Engineer: The binder covers an acidic, mostly helical surface of a zinc ribbon domain-containing protein from Methanobrevibacter sp.

Target: MNENWKMKMMQTCPNCGEMVMDGDSYCRHCGTTFRWADDDNSNDLISGLRLKVRHLITNEEYESALEAVRQLQKYGDASDELKAVRCHYVKLYAQYAEDLMYGDACDVVDEYLEIFPDDRVFLSLISLKARECRHSDLLDEINYKLDMMDGFEADVDFH

Starting minibinder: SLEELREIVIEGIEQVRFPESAREIVEQIDELPDSELLKRQKRRAKRFLRLAKRGLPAPKYDLEKMSPEEQELHRLFEELHAAYRAAQ

Predicted structure:
């Protein structure tokens, strides 16, 4: 009975048909998360969500990746995945801001902050890039938000 | 919906004579239910108003990436900005 050998050799992705690497819960070719990885407990769920996020990043589906990172964070560490998505959004902001497309640039920042409104690393990186690109109205908004996050308590001062 | 947002913006253009109307427009926009398509347009509308109130130029967008519906809204946002900037 060598059923383990057959399982390891015979797996193919149900979405694209490529060979599946032994032990993977996702297809390295198309990024499909396999059902058998999702059948059990939270560890299988976390692994499936992580692979989904990494697939979305690889395929440059960053809007979906952003939301999927938020989902992954509910269950486990997503630091590497968040860093990748954050870096992409900062780069995309910079590309628009360097071309003086400040409307599109602001939309990029708004889209990220809708999901992660208090990401200080992101806000700090955008502030630096906005200063370099002389995007002064966004720079003022970001600095105001960073100041509010530093725990300024105007109400405390009045009592 | 996008049509409700369009109507709010048109009414705002018509009511620009009252400075407080910019705040009322933002409140009406914020009361609209969110959807994937509407969230972006709501944020754009509010940014045009904010920049107009500050006397700043309208933000620049790549119109070739916009659908015809988005381009129509964009023109309305530019009209809203121009009206409120002129009223300053």
């Amino acid at each position: 009975m060598n059923e383990n050998w057959k399982m390891k050799m015979m797996q193919t992705c149900p979405n694209c048909g490529e060979m599946v690497m032994d032990g993977d819960s996702y297809c390295r070719h198309c990024g499909t998360t396999f059902r058998w990885a999702d059948d059990d407990n939270s560890n299988d769920l976390i692994s499936g969500l992580r692979l989904k996020v990494r697939h979305l990043i690889t395929n440059e589906e960053y809007e979906s990746a952003l939301e999927a990172v938020r989902q992954l964070q509910k269950y486990g560490d997503a630091s590497d995945e968040l860093k990748a998505v954050r870096c992409h959004y900062v780069k995309l902001y910079a590309q628009y801001a360097e071309d003086l497309m400040y409307g599109d640039a602001c939309d990029v920042v708004d889209e990220y902050l809708e999901i992660f409104p208090d990401d200080r690393v992101f806000l700090s990186l955008i502030s630096l890039k906005a200063r370099e690109c002389r995007h002064s109205d966004l720079l003022d908004e970001i600095n105001y938000k960073l100041d509010m996050m530093d725990g300024f308590e105007a109400d405390v001062d009045f009592h | 919906s996008l049509e409700e947002l369009r109507e709010i913006v048109i009414e705002g253009i018509e009511q620009v004579r009252f400075p407080e109307s910019a705040r009322e427009i933002v409140e009406q926009i914020d009361e609209l239910p969110d959807s994937e398509l509407l969230k972006r347009q709501k944020r754009r509308a509010k940014r045009f108003l904010r920049l107009a109130k500050r006397g700043l130029p309208a933000p620049k967008y790549d119109l070739e990436k916009m659908s015809p519906e988005e381009q129509e809204l964009h023109r309305l946002f530019e009209e809203l900005h121009a009206a409120y900037r002129a009223a300053q």

What holds them together?

Analyst: The structures and outcomes here are computer predictions, with no binding measured. Arginines along the binder's third helix form salt bridges with target carboxylates, including Asp107, Asp110, Glu114, Asp140 and Glu141. The following binder loop lies against target Met101, Gly103 and Asp104.

Engineer: What do the binder swaps leucine 51 to phenylalanine and arginine 54 to lysine do?

Analyst: Predicted affinity is lower. In the third helix, Leu51 rests on target Asp137, but phenylalanine finds no stable partner. Lys54 trades target Asp140 for Glu141. New contacts elsewhere apparently don't compensate, so the start remains the incumbent, our best so far.

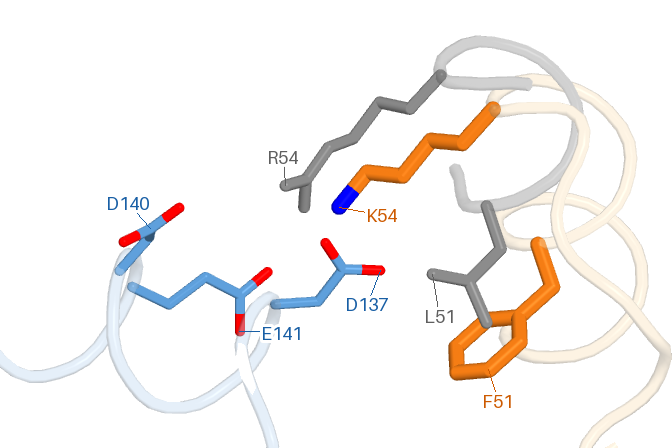
Leucine 51 to phenylalanine and arginine 54 to lysine near target Asp137, Asp140 and Glu141, with old side chains gray, new ones orange and target residues blue. Each close-up shows one of several predicted models, with close polar atoms joined by dashes; only those that persist from model to model count as bonds in the text.

Engineer: Leucine 38 to methionine and aspartate 62 to glycine?

Analyst: This mutant is predicted to bind better and becomes the incumbent. Position 38 has no lasting target contact either way. Loop position 62 hydrogen-bonds to target Asp104 through its backbone, so glycine keeps that bond while perhaps relieving repulsion between aspartates.

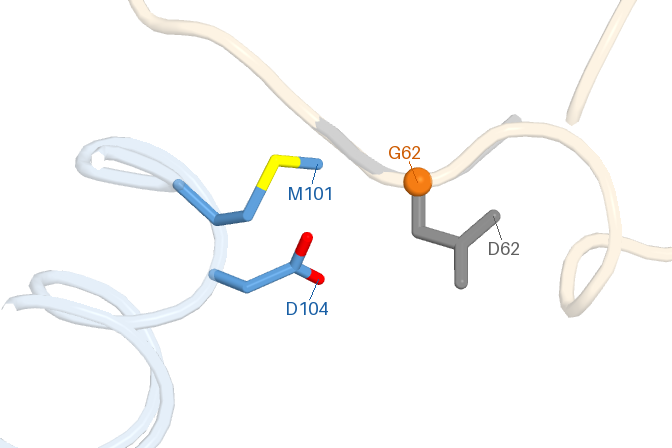
Aspartate 62 to glycine beside target Met101 and Asp104.

Engineer: Arginine 44 to isoleucine, arginine 50 to histidine, lysine 60 to serine and tyrosine 61 to lysine?

Analyst: It is far less likely to bind, by the model, which cannot place it reliably. In the incumbent, binder Arg44 and Tyr61 both grip target Asp107, Lys60 lies on Met101, and Arg50 grazes Glu141. Blame can't be divided among them.

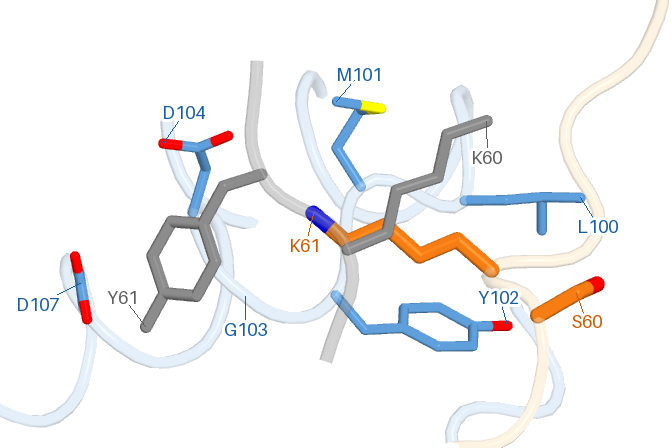
Lysine 60 to serine and tyrosine 61 to lysine, overlaid on the earlier pose near target Met101, Gly103 and Asp107.

Engineer: Glutamine 28 to arginine?

Analyst: Predicted affinity is about the same, and the incumbent stays. Neither side chain engages the target from this second-helix position, so the added charge seems to lack a partner.

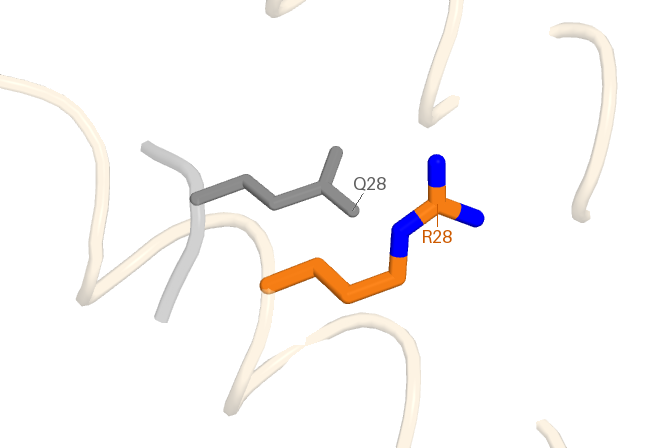
Glutamine 28 to arginine, with no target residue close enough to draw.

Engineer: Arginine 43 to histidine, arginine 47 to asparagine, tyrosine 61 to methionine and glycine 62 to tyrosine?

Analyst: Predicted binding is much worse, with no dependable pose. Binder Arg43 leans on target Asp110, and Arg47 bridges Asp110 and Glu141. Shorter, largely neutral replacements probably cannot do that, and the loop also loses Tyr61's hydrogen bond to Asp107.

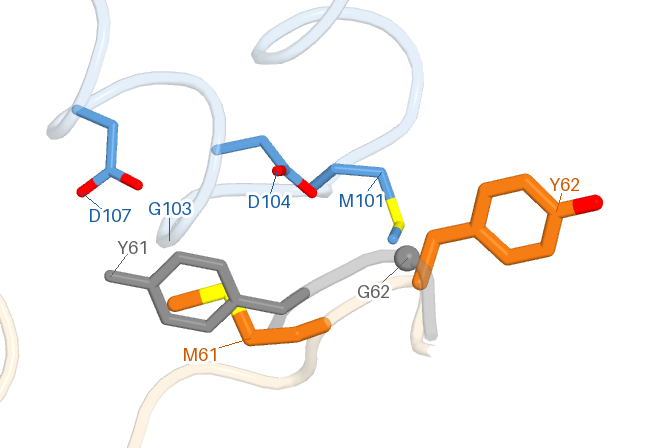
Tyrosine 61 to methionine and glycine 62 to tyrosine, overlaid on the earlier pose near target Gly103, Asp104 and Asp107.

Engineer: Glutamate 14 to aspartate and glycine 62 to aspartate?

Analyst: The mutant is predicted to bind worse. Position 14, in the first helix, has no steady partner, and the backbone bond to target Asp104 survives. Repulsion at position 62 fits again, though neither mutant isolates it.

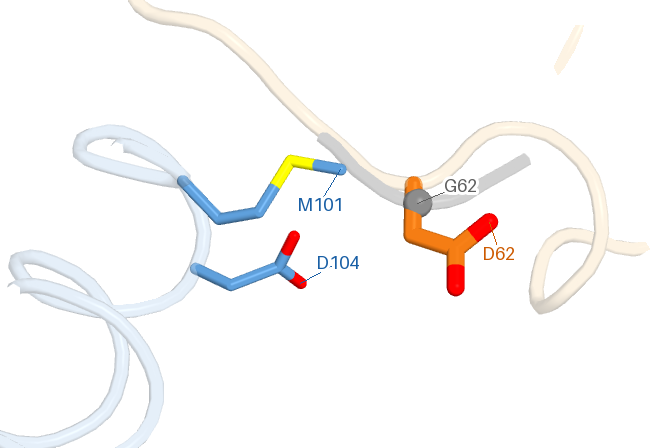
Glycine 62 to aspartate beside target Met101 and Asp104.

Engineer: Arginine 43 to phenylalanine and arginine 44 to valine?

Analyst: Predicted affinity falls sharply, and the placement becomes uncertain. These arginines meet target Asp110 and Asp107, and hydrophobic replacements offer those carboxylates neither charge nor hydrogen bonds.

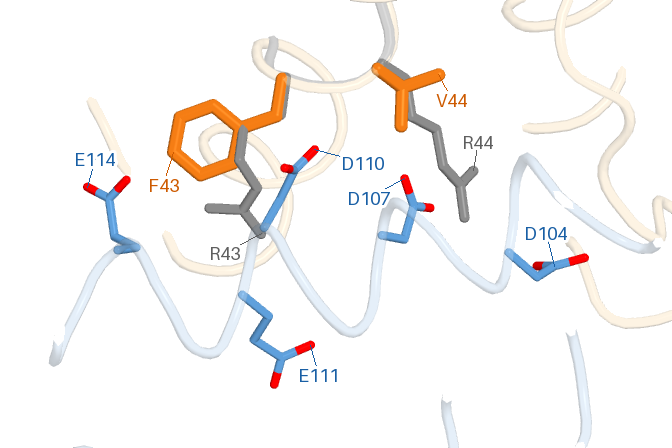
Arginine 43 to phenylalanine and arginine 44 to valine, overlaid on the earlier pose near target Asp107 and Asp110.

Engineer: Proline 59 to threonine and lysine 60 to threonine?

Analyst: The model makes binding far less likely and gives no trustworthy pose. Binder Pro59 sits against target Gly103, while Lys60 covers Met101 and bonds to Gly103, backbone to backbone. Threonines may alter the loop shape that permits this fit.

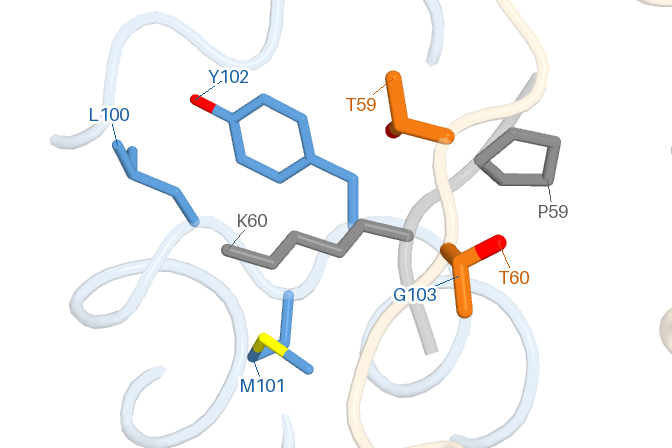
Proline 59 and lysine 60 to threonine, overlaid on the earlier pose near target Met101 and Gly103.

Engineer: Glutamate 36 to glycine, arginine 44 to asparagine, arginine 54 to glutamate and proline 59 to aspartate?

Analyst: It is predicted to bind much worse, without a credible docked position. Binder Glu36 has no regular partner, but the arginines pair with target Asp107 and Glu141. Removing them while adding acids at 54 and 59 plausibly repels this surface.

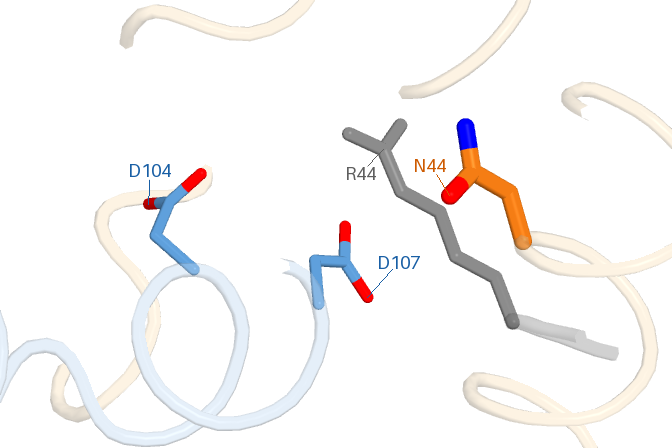
Arginine 44 to asparagine, overlaid on the earlier pose near target Asp104 and Asp107.

Engineer: Leucine 51 to phenylalanine alone?

Analyst: Predicted affinity is far lower, so the incumbent holds. Both side chains merely brush target Asp137, and binder Arg43 and Arg47 even gain salt bridges. The ring may fit poorly, but the contacts don't explain the drop.

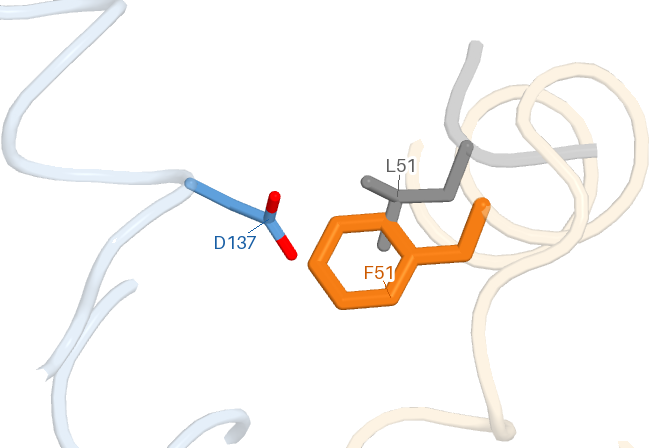
Leucine 51 to phenylalanine beside target Asp137.

Engineer: Lysine 39 to glutamine, glutamine 41 to leucine, glutamate 69 to threonine and histidine 81 to valine?

Analyst: Binding is much less likely, by the model. None of these third- and fourth-helix positions holds the target consistently, before or after, yet the binder shifts. An indirect effect on its helices is possible.

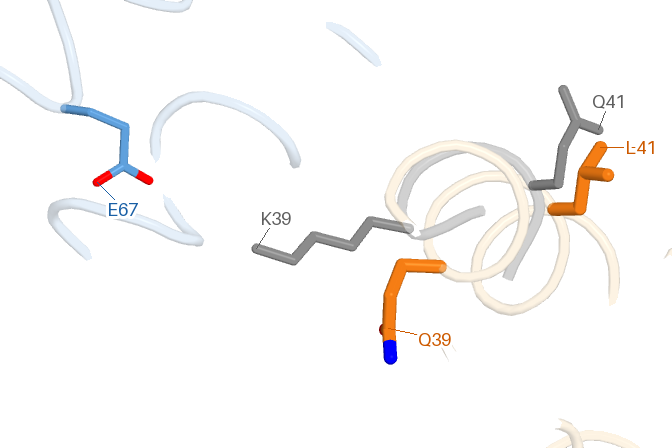
Lysine 39 to glutamine and glutamine 41 to leucine, shown with target Glu67.

Engineer: Phenylalanine 18 to aspartate, phenylalanine 48 to histidine, lysine 53 to leucine and histidine 74 to glutamine?

Analyst: Predicted affinity is higher, making this the incumbent. None of the four makes steady target contact, so the benefit looks indirect. Binder Arg47 and Arg54 gain salt bridges to target Asp137, while Tyr61 lets go of Asp107. No single swap can be credited.

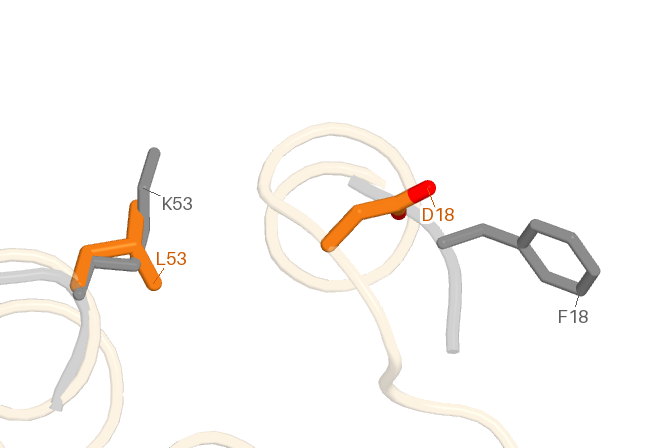
Phenylalanine 18 to aspartate and lysine 53 to leucine, with the old binder overlaid on the new pose and no target residue close enough to draw.

Engineer: Arginine 43 to lysine?

Analyst: It is about as likely to bind, by the model, and isn't kept. Lysine still rests on target Asp110 and pairs with Glu114, though the bridges from binder 43 to Asp110 and Arg47 to Asp137 go. A long, positive side chain seems sufficient.

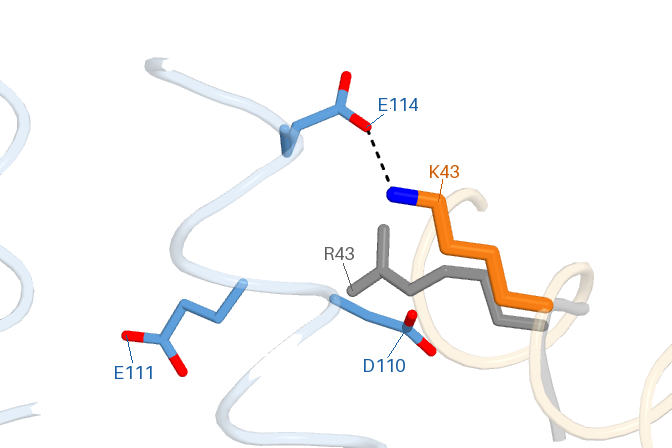
Arginine 43 to lysine near target Asp110, Glu111 and Glu114.

Engineer: Arginine 44 to histidine, arginine 50 to lysine, tyrosine 61 to arginine and glycine 62 to leucine?

Analyst: Predicted binding is far worse, and no convincing pose emerges. The swaps disturb Arg44's bridge to target Asp107, Arg50's to Asp137 and Glu141, and the loop's seat on Gly103 and Asp104. Positive charge at 61 doesn't rescue the combination.

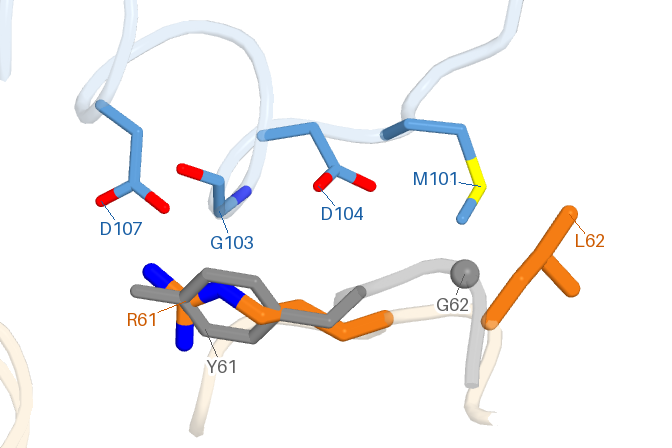
Tyrosine 61 to arginine and glycine 62 to leucine, overlaid on the earlier pose near target Gly103 and Asp104.

Engineer: Arginine 40 to glutamine?

Analyst: Predicted affinity is essentially unchanged, so the incumbent stands. A salt bridge to target Glu111 gives way to a glancing contact with Asp107, suggesting that this bridge is dispensable.

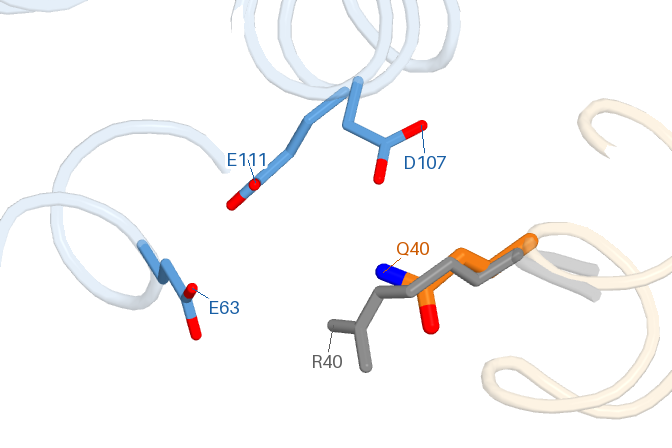
Arginine 40 to glutamine near target Glu63, Asp107 and Glu111.

Engineer: Lysine 39 to tyrosine?

Analyst: This is predicted to bind better and takes over as incumbent. Lysine's salt bridge to target Glu114 goes, but tyrosine lies across Asp110 and Glu114 and hydrogen-bonds to Asp110's backbone, probably a snugger fit. The arginines rearrange some bridges, and binder Val26 gains contact with target Phe158.

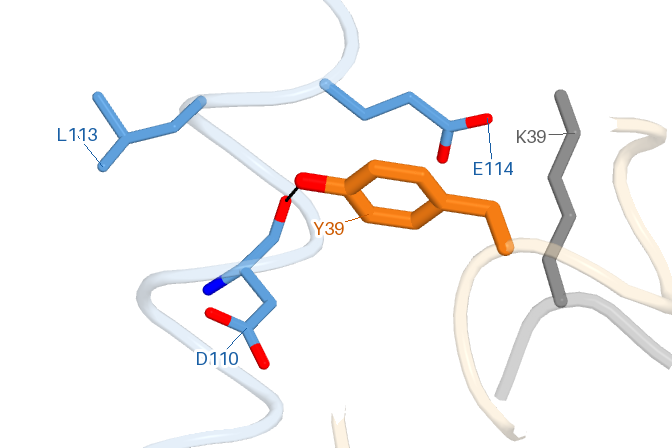
Lysine 39 to tyrosine near target Asp110, Leu113 and Glu114.

Engineer: Arginine 40 to phenylalanine, arginine 43 to asparagine, arginine 44 to glutamate and lysine 65 to leucine?

Analyst: Predicted affinity drops steeply, leaving the pose unresolved. The arginines pair with target Glu111, Asp110, Glu141 and Asp107, and glutamate at 44 would probably repel Asp107. Leucine's side chain also cannot replace loop Lys65's hydrogen bond to target Tyr96.

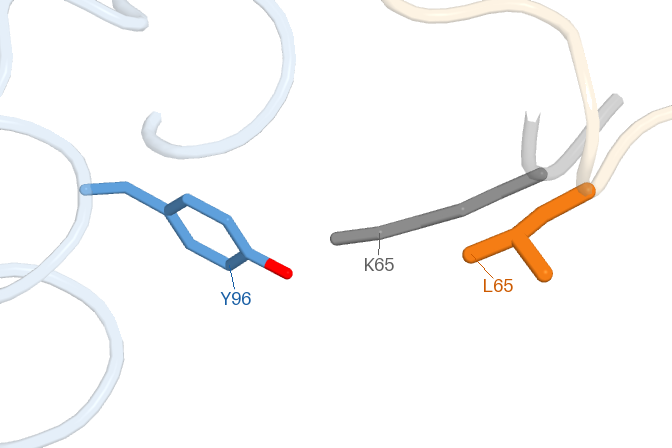
Lysine 65 to leucine, overlaid on the earlier pose near target Tyr96.

Engineer: Which design comes out best?

Analyst: The Tyr39 mutant, which also carries Asp18, Met38, His48, Leu53, Gly62 and Gln74. It is predicted to bind far better than the start, with a confidently modelled interface.

Final sequence: SLEELREIVIEGIEQVRDPESAREIVEQIDELPDSELMYRQKRRAKRHLRLALRGLPAPKYGLEKMSPEEQELQRLFEELHAAYRAAQ

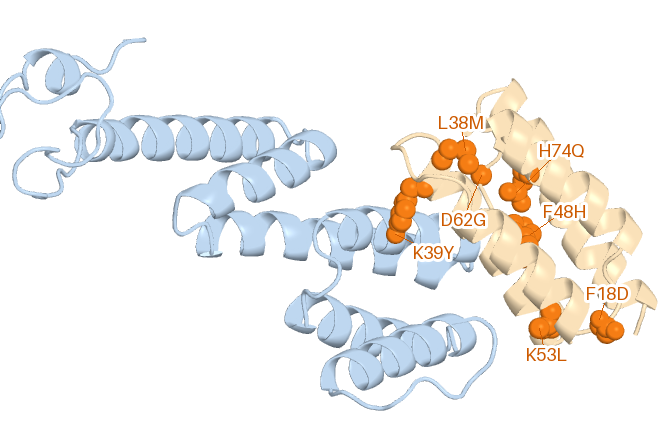
The final complex, target pale blue and binder pale orange, with side chains that differ from the start as orange spheres.

Engineer: So what does this target want?

Analyst: The predictions favor long, positive side chains at binder positions 43, 44, 47, 50 and 54, facing target Asp107, Asp110, Asp137, Asp140 and Glu141, though that evidence comes mostly from combined swaps. Lysine serves at 43, and position 40 tolerates glutamine. They favor tyrosine at 39 for packing and a hydrogen bond, and leucine at 51. Binder Arg23, Val26 and Leu53 rest on target Phe158 in the final model.

In the binder's loop, they favor keeping Pro59, Lys60, Tyr61 and Gly62 against target Met101, Gly103 and Asp104, with Lys65 reaching Tyr96. They disfavor phenylalanine at 51 and combinations that strip the central arginines, rework that loop or point acids at this acidic surface.